# Nanobody mutations against a glyoxalase

The target is a glyoxalase from the Terrabacteria group.

Target sequence: MHRPRIQHVSIPRPPGPASADQARAFFTGVLGLPEKPVPASIASLDLVWFDVGDGTELHLFSEEPRDDSSGRHLCLEVDELDAVRARLVEAGYAPWDTTPIHNRPRFFCRDPFGNTIEYTTILGSYV

Starting nanobody (both chains numbered sequentially, with no antibody scheme): DVQLQASGGGSVQAGGSLRLSCVASQNISSNAMWGWYRQVPGSQRERVALIQGKFAVYAGSVEGRFTISRDNAKNSIYLQMNNLKPEDSAVYYCRAQGRHSYWGQGTQVTVSS

Predicted structure:
Amino acid sequence: MHRPRIQHVSIPRPPGPASADQARAFFTGVLGLPEKPVPASIASLDLVWFDVGDGTELHLFSEEPRDDSSGRHLCLEVDELDAVRARLVEAGYAPWDTTPIHNRPRFFCRDPFGNTIEYTTILGSYV
Amino acid sequence: DVQLQASGGGSVQAGGSLRLSCVASQNISSNAMWGWYRQVPGSQRERVALIQGKFAVYAGSVEGRFTISRDNAKNSIYLQMNNLKPEDSAVYYCRAQGRHSYWGQGTQVTVSS
């Protein structure tokens, strides 16, 4: 049996075309993720999909936002961590640091909708 | 520690306007994330608006009627609420988010038909 793989992660955005445009501006415009077409069978569900690489996807489903004080987050592995941080700051976002992990420099930053995203570069074993 | 003070609530007839204010006790980075939330007793708290940098996001129920803004020099955010409806009646709370999350005291908005 092969290990299961994460095929996608789904996070919320407010309903409507304004937030869909904001999702594109952020995930494609700032982070460089290509947009993917939503399947015709669910096209009416107000979705925006992005390619995260290696067959993995990020889905922005429509849902009215709730309290976002949770520590729930996804983590994006990136090649040039400092460059991603600089792009986020230049675009007006506020990355923050937390407890370091050996060989995994990292920071957190929220997307336009308040979802928490971690960014890391893997440099080697953390032990 | 950051303390938030929300104000500007009150009673208004449907179709009217109100402007809420929220003041922080310390300087807040221009890149900090601020929000307005509302709650009717017995219901879940709903996020109404969020502002981070130059980006603002609204709940679908208030899009086009409410505008969130910030004044970094005054450590403040505002919520301009136009064309108010009875369903907008709630206690409104402000929030500042960074590494930690801070909440203001609520301010009551009551919209009569």

All structures and effects on binding described here are computed predictions, not measurements.

## Round 1: Q to E at position 97

Mutating Q to E at position 97, in CDR3, gives a design that ranks worse than the starting nanobody. The side chain keeps roughly its shape but gains a negative charge. Neither version settles into a reliable position on the target, so no contact explains the drop. The starting design remains the current lead.

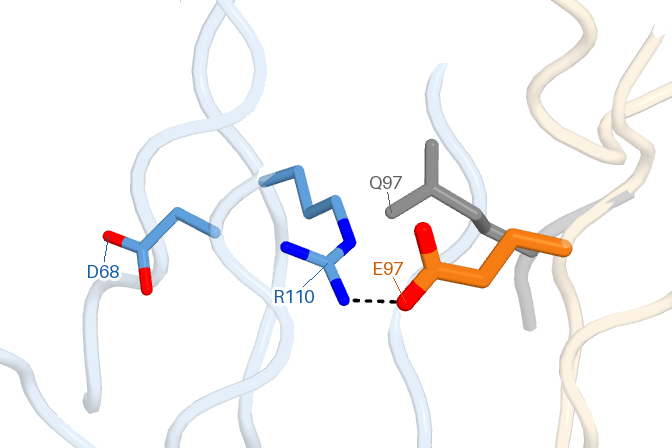
Q to E at position 97 near target D68 and R110, with the old side chain in gray, the new one in orange and target residues in blue. These views use one predicted model apiece and draw its polar contacts as dashes; the discussion ignores those that don't recur across predictions.

## Round 2: M to K at position 33, F to Y at position 55, R to Y at position 99

Combining M to K at position 33 (CDR1), F to Y at position 55 (CDR2) and R to Y at position 99 (CDR3) reduces predicted binding. A positive charge moves from CDR3 to CDR1, and the ring at 55 gains a hydroxyl. Placement stays uncertain, and the three effects cannot be separated. None is kept.

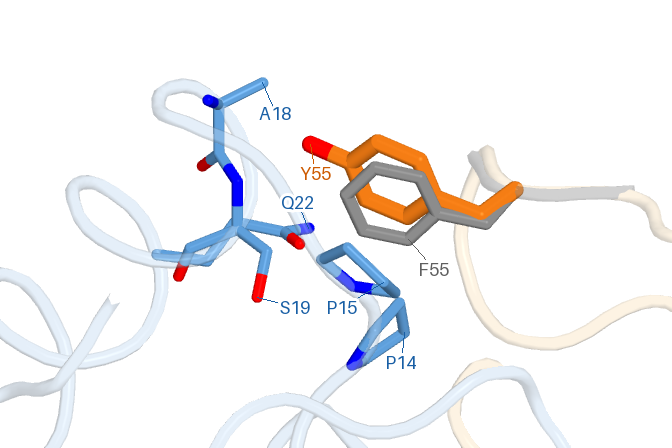
F to Y at position 55, with the old binder laid onto the new pose, beside target P14, P15, A18, S19 and Q22.

## Round 3: L to R at position 50

L to R at position 50, in CDR2, is predicted to destabilize the complex. A long, charged side chain replaces a hydrophobic one, but without a dependable binding mode the cause is open. L50 stays.

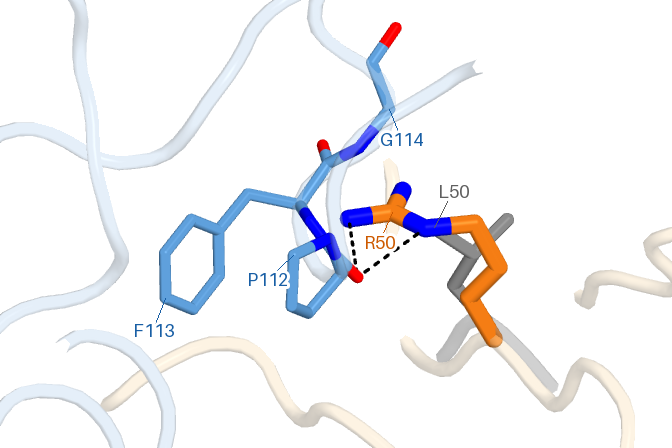
L to R at position 50, with target P112, F113 and G114.

## Round 4: L to G at position 50, F to Y at position 55, R to Y at position 95

With L to G at position 50 and F to Y at position 55 in CDR2, plus R to Y at position 95 in CDR3, the design ranks worse. The set removes a hydrophobic side chain and a positive charge while adding polar aromatics. No trustworthy interface emerges to single out a cause, and all three are dropped.

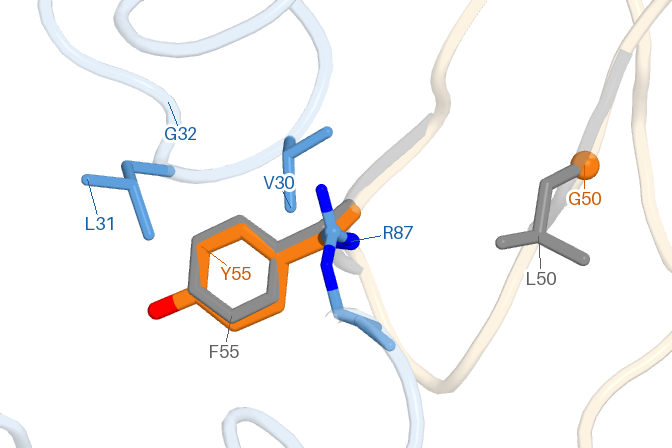
F to Y at position 55 and L to G at position 50, with the old binder laid onto the new pose, beside target V30, L31, G32 and R87.

## Round 5: Q to K at position 97

Predicted binding is reduced by Q to K at position 97. Both charges have now fared worse than the neutral amide at this CDR3 site, although the unresolved docking cannot show why. Q97 is retained.

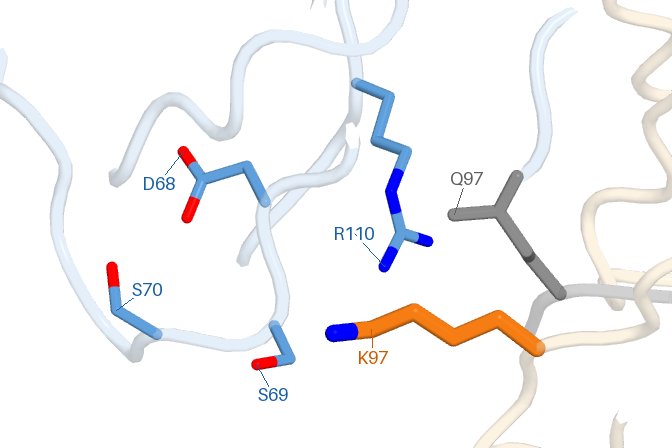
Q to K at position 97, with target D68, S69, S70 and R110.

## Round 6: A to S at position 56

A to S at position 56, in CDR2, leaves predicted binding essentially unchanged. The added hydroxyl has no identifiable partner, since the nanobody's placement is still unsettled. The current lead keeps A56.

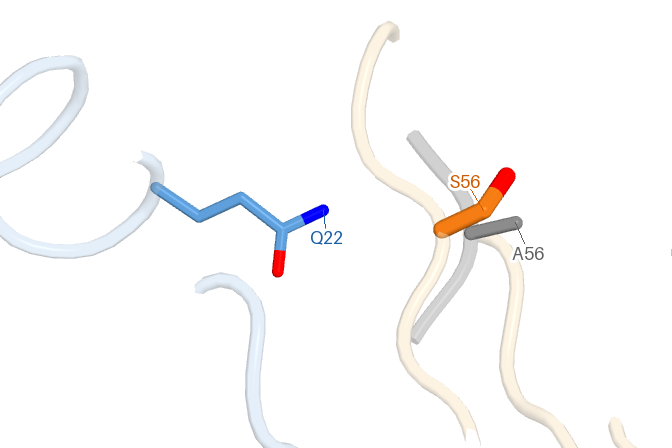
A to S at position 56, with target Q22.

## Round 7: G to P at position 98

After G to P at position 98, the design ranks about the same. Proline restricts the backbone far more than glycine, yet this constraint on CDR3 yields no well-defined complex. It is not carried forward.

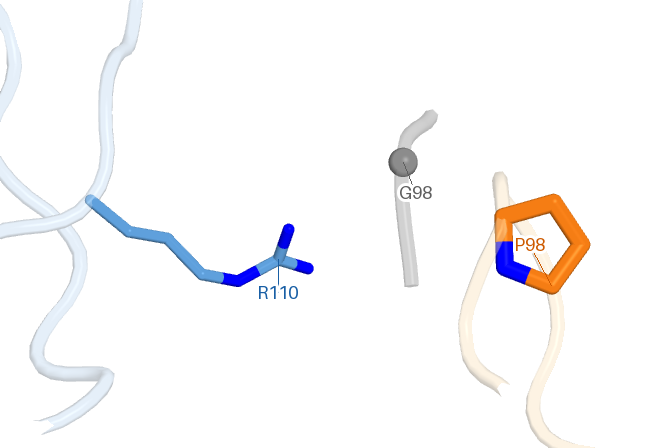
G to P at position 98, with target R110.

## Round 8: Y to W at position 58

Y to W at position 58 ranks worse. This CDR2 residue gains a larger ring system and loses its hydroxyl, but neither model is firm enough to say which matters. Y58 stays.

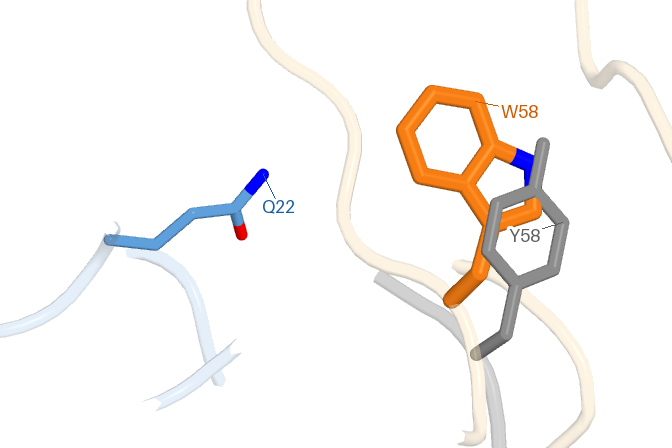
Y to W at position 58, with target Q22.

## Round 9: L to F at position 50

Changing L to F at position 50 is predicted to destabilize the complex. Phenylalanine is also hydrophobic, so that property alone seems insufficient here. Shape may matter, though there are no reliable contacts to confirm it. The mutation is discarded.

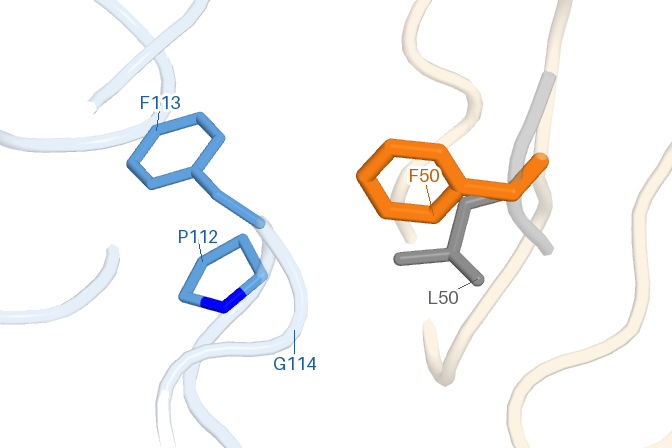
L to F at position 50, with target P112, F113 and G114.

## Round 10: Q to K at position 52

With Q to K at position 52, in CDR2, predicted binding is reduced. An amide that can both donate and accept hydrogen bonds becomes a charged group that only donates. The binding mode remains undetermined, and Q52 is kept.

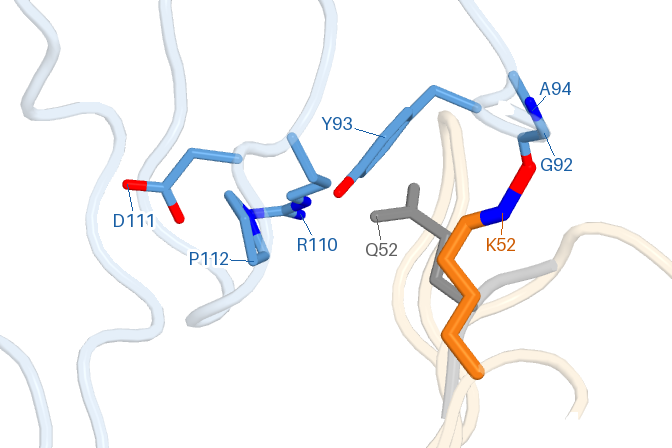
Q to K at position 52, with target G92, Y93, A94, R110, D111 and P112.

## Round 11: F to E at position 55

F to E at position 55 makes little difference to predicted binding. Trading an aromatic ring for an acid is a large chemical change, which suggests that F55 contributes little. Neither design docks convincingly, and the current lead stands.

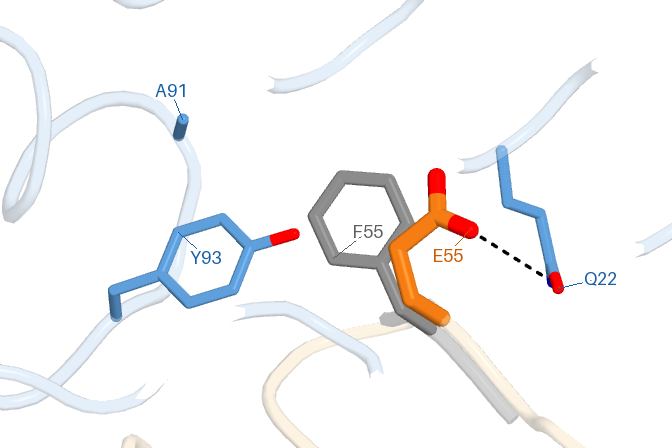
F to E at position 55, with target Q22, A91 and Y93.

## Round 12: R to G at position 99

The design with R to G at position 99 ranks worse. CDR3 loses a long, positive side chain and gains flexibility. The uncertain models cannot distinguish these effects, and R99 stays.

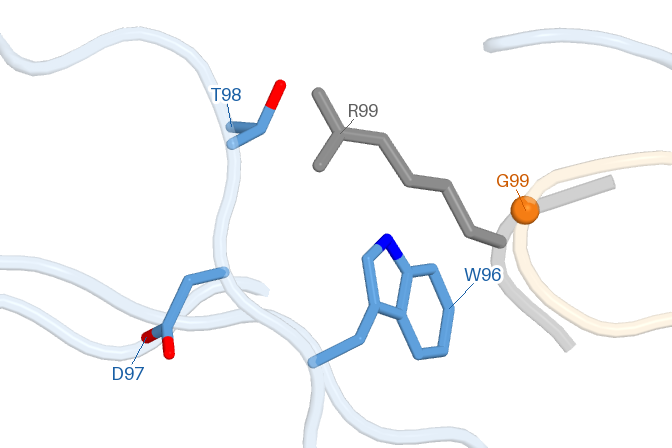
R to G at position 99, with target W96, D97 and T98.

## Round 13: F to V at position 55

F to V at position 55 improves predicted binding. For the first time the nanobody adopts a credible position on the target, with its V55 resting against target Y93. A compact hydrophobic side chain may fit this surface better than a bulky ring, while offering nonpolar contact that glutamate could not. This design becomes the current lead.

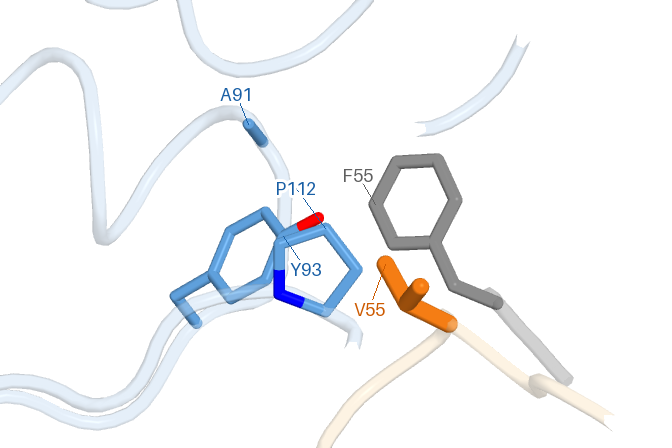
F to V at position 55, with target A91, Y93 and P112.

## Round 14: L to V at position 50, V to I at position 57, R to H at position 95

Together, L to V at position 50, V to I at position 57 and R to H at position 95 are predicted to destabilize the complex. In the current lead, CDR2 residue L50 lies against target F113, its neighbor V57 covers target P112 and F113, and CDR3 residue R95 forms a salt bridge with target D67. The variant loses this defined binding mode.

Histidine is shorter than arginine and mostly uncharged, so it is a poor substitute in a salt bridge. The other two mutations reshape the hydrophobic contact. Any of them could be responsible, and none is kept.

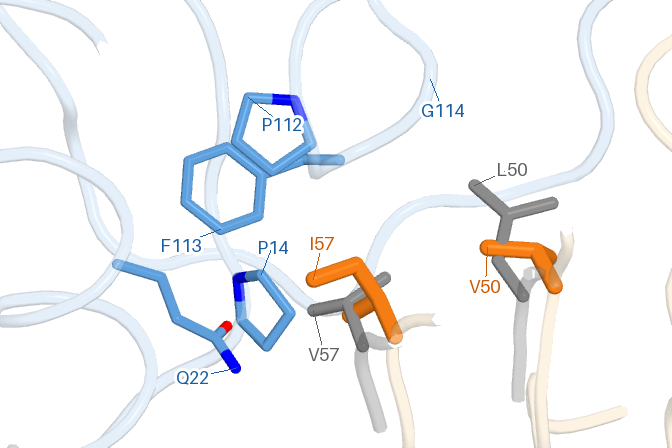
V to I at position 57 and L to V at position 50, with target P14, Q22, P112, F113 and G114.

## Round 15: G to N at position 98

On its own, G to N at position 98 ranks worse. The nanobody's G98 only grazes target R110, yet with asparagine the whole placement becomes unreliable. So faint a contact does not explain the result. The current lead is unchanged.

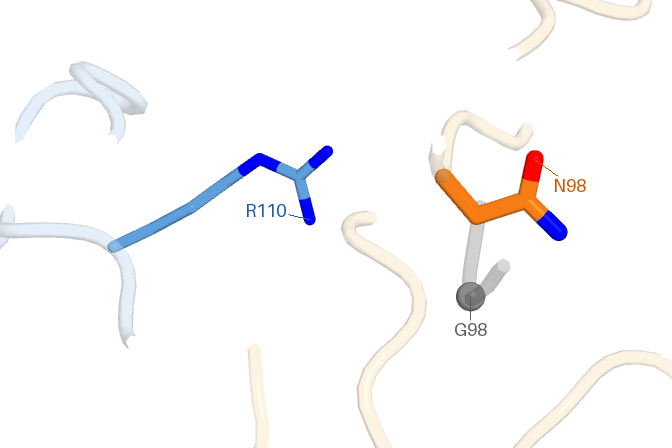
G to N at position 98, with target R110.

## Round 16: V to T at position 57

Predicted binding is greatly improved by V to T at position 57. Threonine has nearly the shape of valine, with a hydroxyl replacing one methyl. It preserves the contact with target P112 and F113 and adds a hydrogen bond to Q22, on a target helix. Elsewhere, framework residue R47 gains a backbone-to-backbone hydrogen bond with target P65.

The likely lesson is that a position bordering both hydrophobic and polar residues rewards a side chain that serves both. This design becomes the current lead.

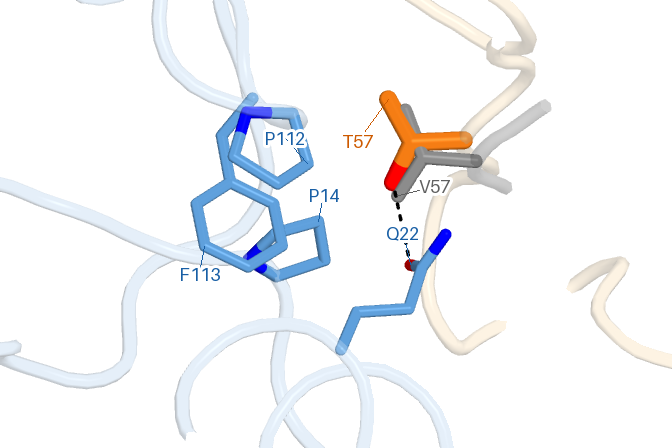
V to T at position 57, with target P14, Q22, P112 and F113.

## Round 17: N to R at position 31, Q to N at position 52, G to N at position 98

The combination of N to R at position 31, Q to N at position 52 and G to N at position 98 ranks better. In CDR2, Q52 lay against target R110 and hydrogen-bonded to the backbone of target D111. The shorter N52 bonds to the backbone of both and nestles against target Y93 and P112. In CDR3, N98 bonds through its own backbone to target R110, where glycine had no steady contact. CDR1 position 31 stays peripheral, with R31 just brushing target A94.

The surrounding interface also adjusts. Nanobody M33, L50 and V55 gain contacts with target G114, F113 and Q22, respectively. Hydrogen bonds from nanobody Q44, R47 and K54 to target R66, P65 and G92, respectively, are lost.

N52 is a plausible contributor, but no mutation can take sole credit. N98 ranked worse alone in round 15, so it either depends on context or is offset by the others. All three enter the current lead.

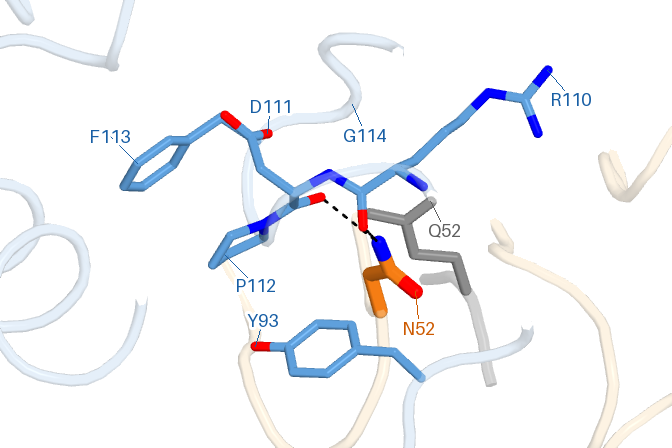
Q to N at position 52, with target Y93, R110, D111, P112, F113 and G114.

## Round 18: L to I at position 50, Q to L at position 97, N to W at position 98

L to I at position 50, Q to L at position 97 and N to W at position 98 together rank far worse. I50 still meets target F113, but CDR3 changes partners. L97 contacts target S69 where Q97 contacted R110, and W98 lies against target W96 without the backbone bond to R110.

The nanobody shifts. Its K54 gains a backbone bond with target G92, and its V55 meets G92 and Y93. Meanwhile its Y37 leaves target D67, and its N52 no longer rests on Y93 and P112. The more hydrophobic CDR3 may pull the binder out of register, though the mutations are not tested separately. None is kept.

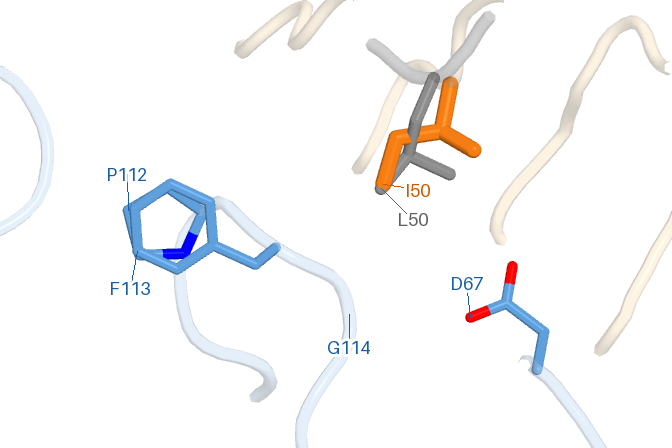
L to I at position 50, with target D67, P112, F113 and G114.

## Round 19: N to G at position 52

N to G at position 52 is predicted to destabilize the complex severely. The hydrogen bonds to the backbone of target R110 and D111 disappear, as does the contact with P112, leaving only a faint touch on Y93. Nanobody V55 also loses target P112.

New contacts from nanobody R31, M33 and R47 to target G92, P112 and P65, respectively, do not compensate. This single mutation supports N52 as an anchor, probably because its amide satisfies exposed backbone groups while filling the space beside them. N52 stays.

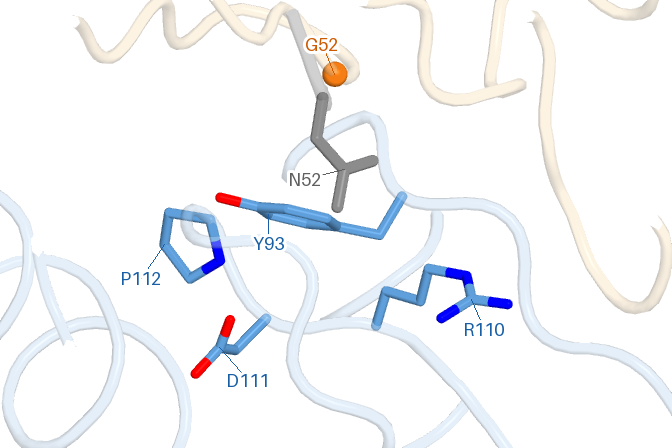
N to G at position 52, with target Y93, R110, D111 and P112.

## The resulting design

The best design comes from round 17. It carries N to R at position 31, Q to N at position 52, F to V at position 55, V to T at position 57 and G to N at position 98. It ranks far better than the start, and its predicted interface is moderately confident.

Final sequence: DVQLQASGGGSVQAGGSLRLSCVASQNISSRAMWGWYRQVPGSQRERVALINGKVATYAGSVEGRFTISRDNAKNSIYLQMNNLKPEDSAVYYCRAQNRHSYWGQGTQVTVSS

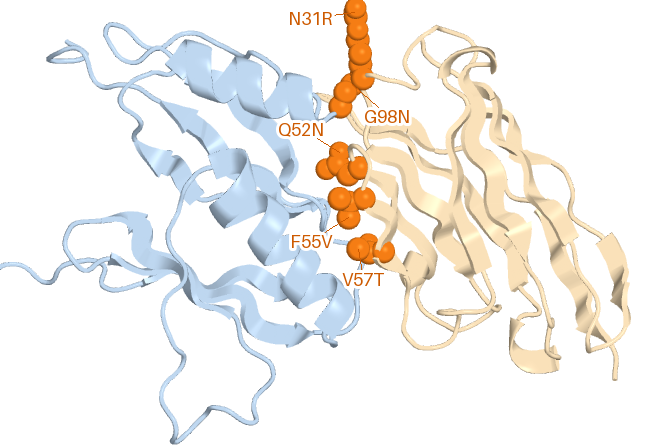
The whole final complex, with the target in pale blue, the binder in pale orange and side chains that differ from the start as orange spheres.

## What this target wants from a binder

The predictions favor a binder centered on target residues R110 to G114, with CDR2 supplying a close fit. Position 52 suits a short amide that reaches the backbone of target R110 and D111. Position 50 favors leucine against target F113. Position 55 favors a compact hydrophobic residue, finally placed by target Q22 and P112. Position 57 favors threonine, which lies against target P14 and F113. Its earlier hydrogen bond to Q22 is not among the final contacts, where the backbone of nanobody A56 bonds to Q22.

In CDR3, the models favor polar and positive side chains. R95 pairs with target D67, while Q97 and the backbone of N98 engage target R110. R99 lies along target W96 and T98, hydrogen-bonding to T98 and the backbone of D97. Around this core, nanobody M33 meets target R110 and G114, and framework residues Y37, R47 and G60 contact the target loop from E64 to D67, with R47 also bonding to the backbone of F113.

The predictions argue most clearly against removing the side chain at 52. They also disfavor lysine at 52, arginine or phenylalanine at 50, either charge at 97, tryptophan at 58 and glycine at 99, though these were tested before a reliable binding mode emerged. Replacing R95 or making 97 and 98 hydrophobic fared poorly only in combinations, so those cautions are less certain.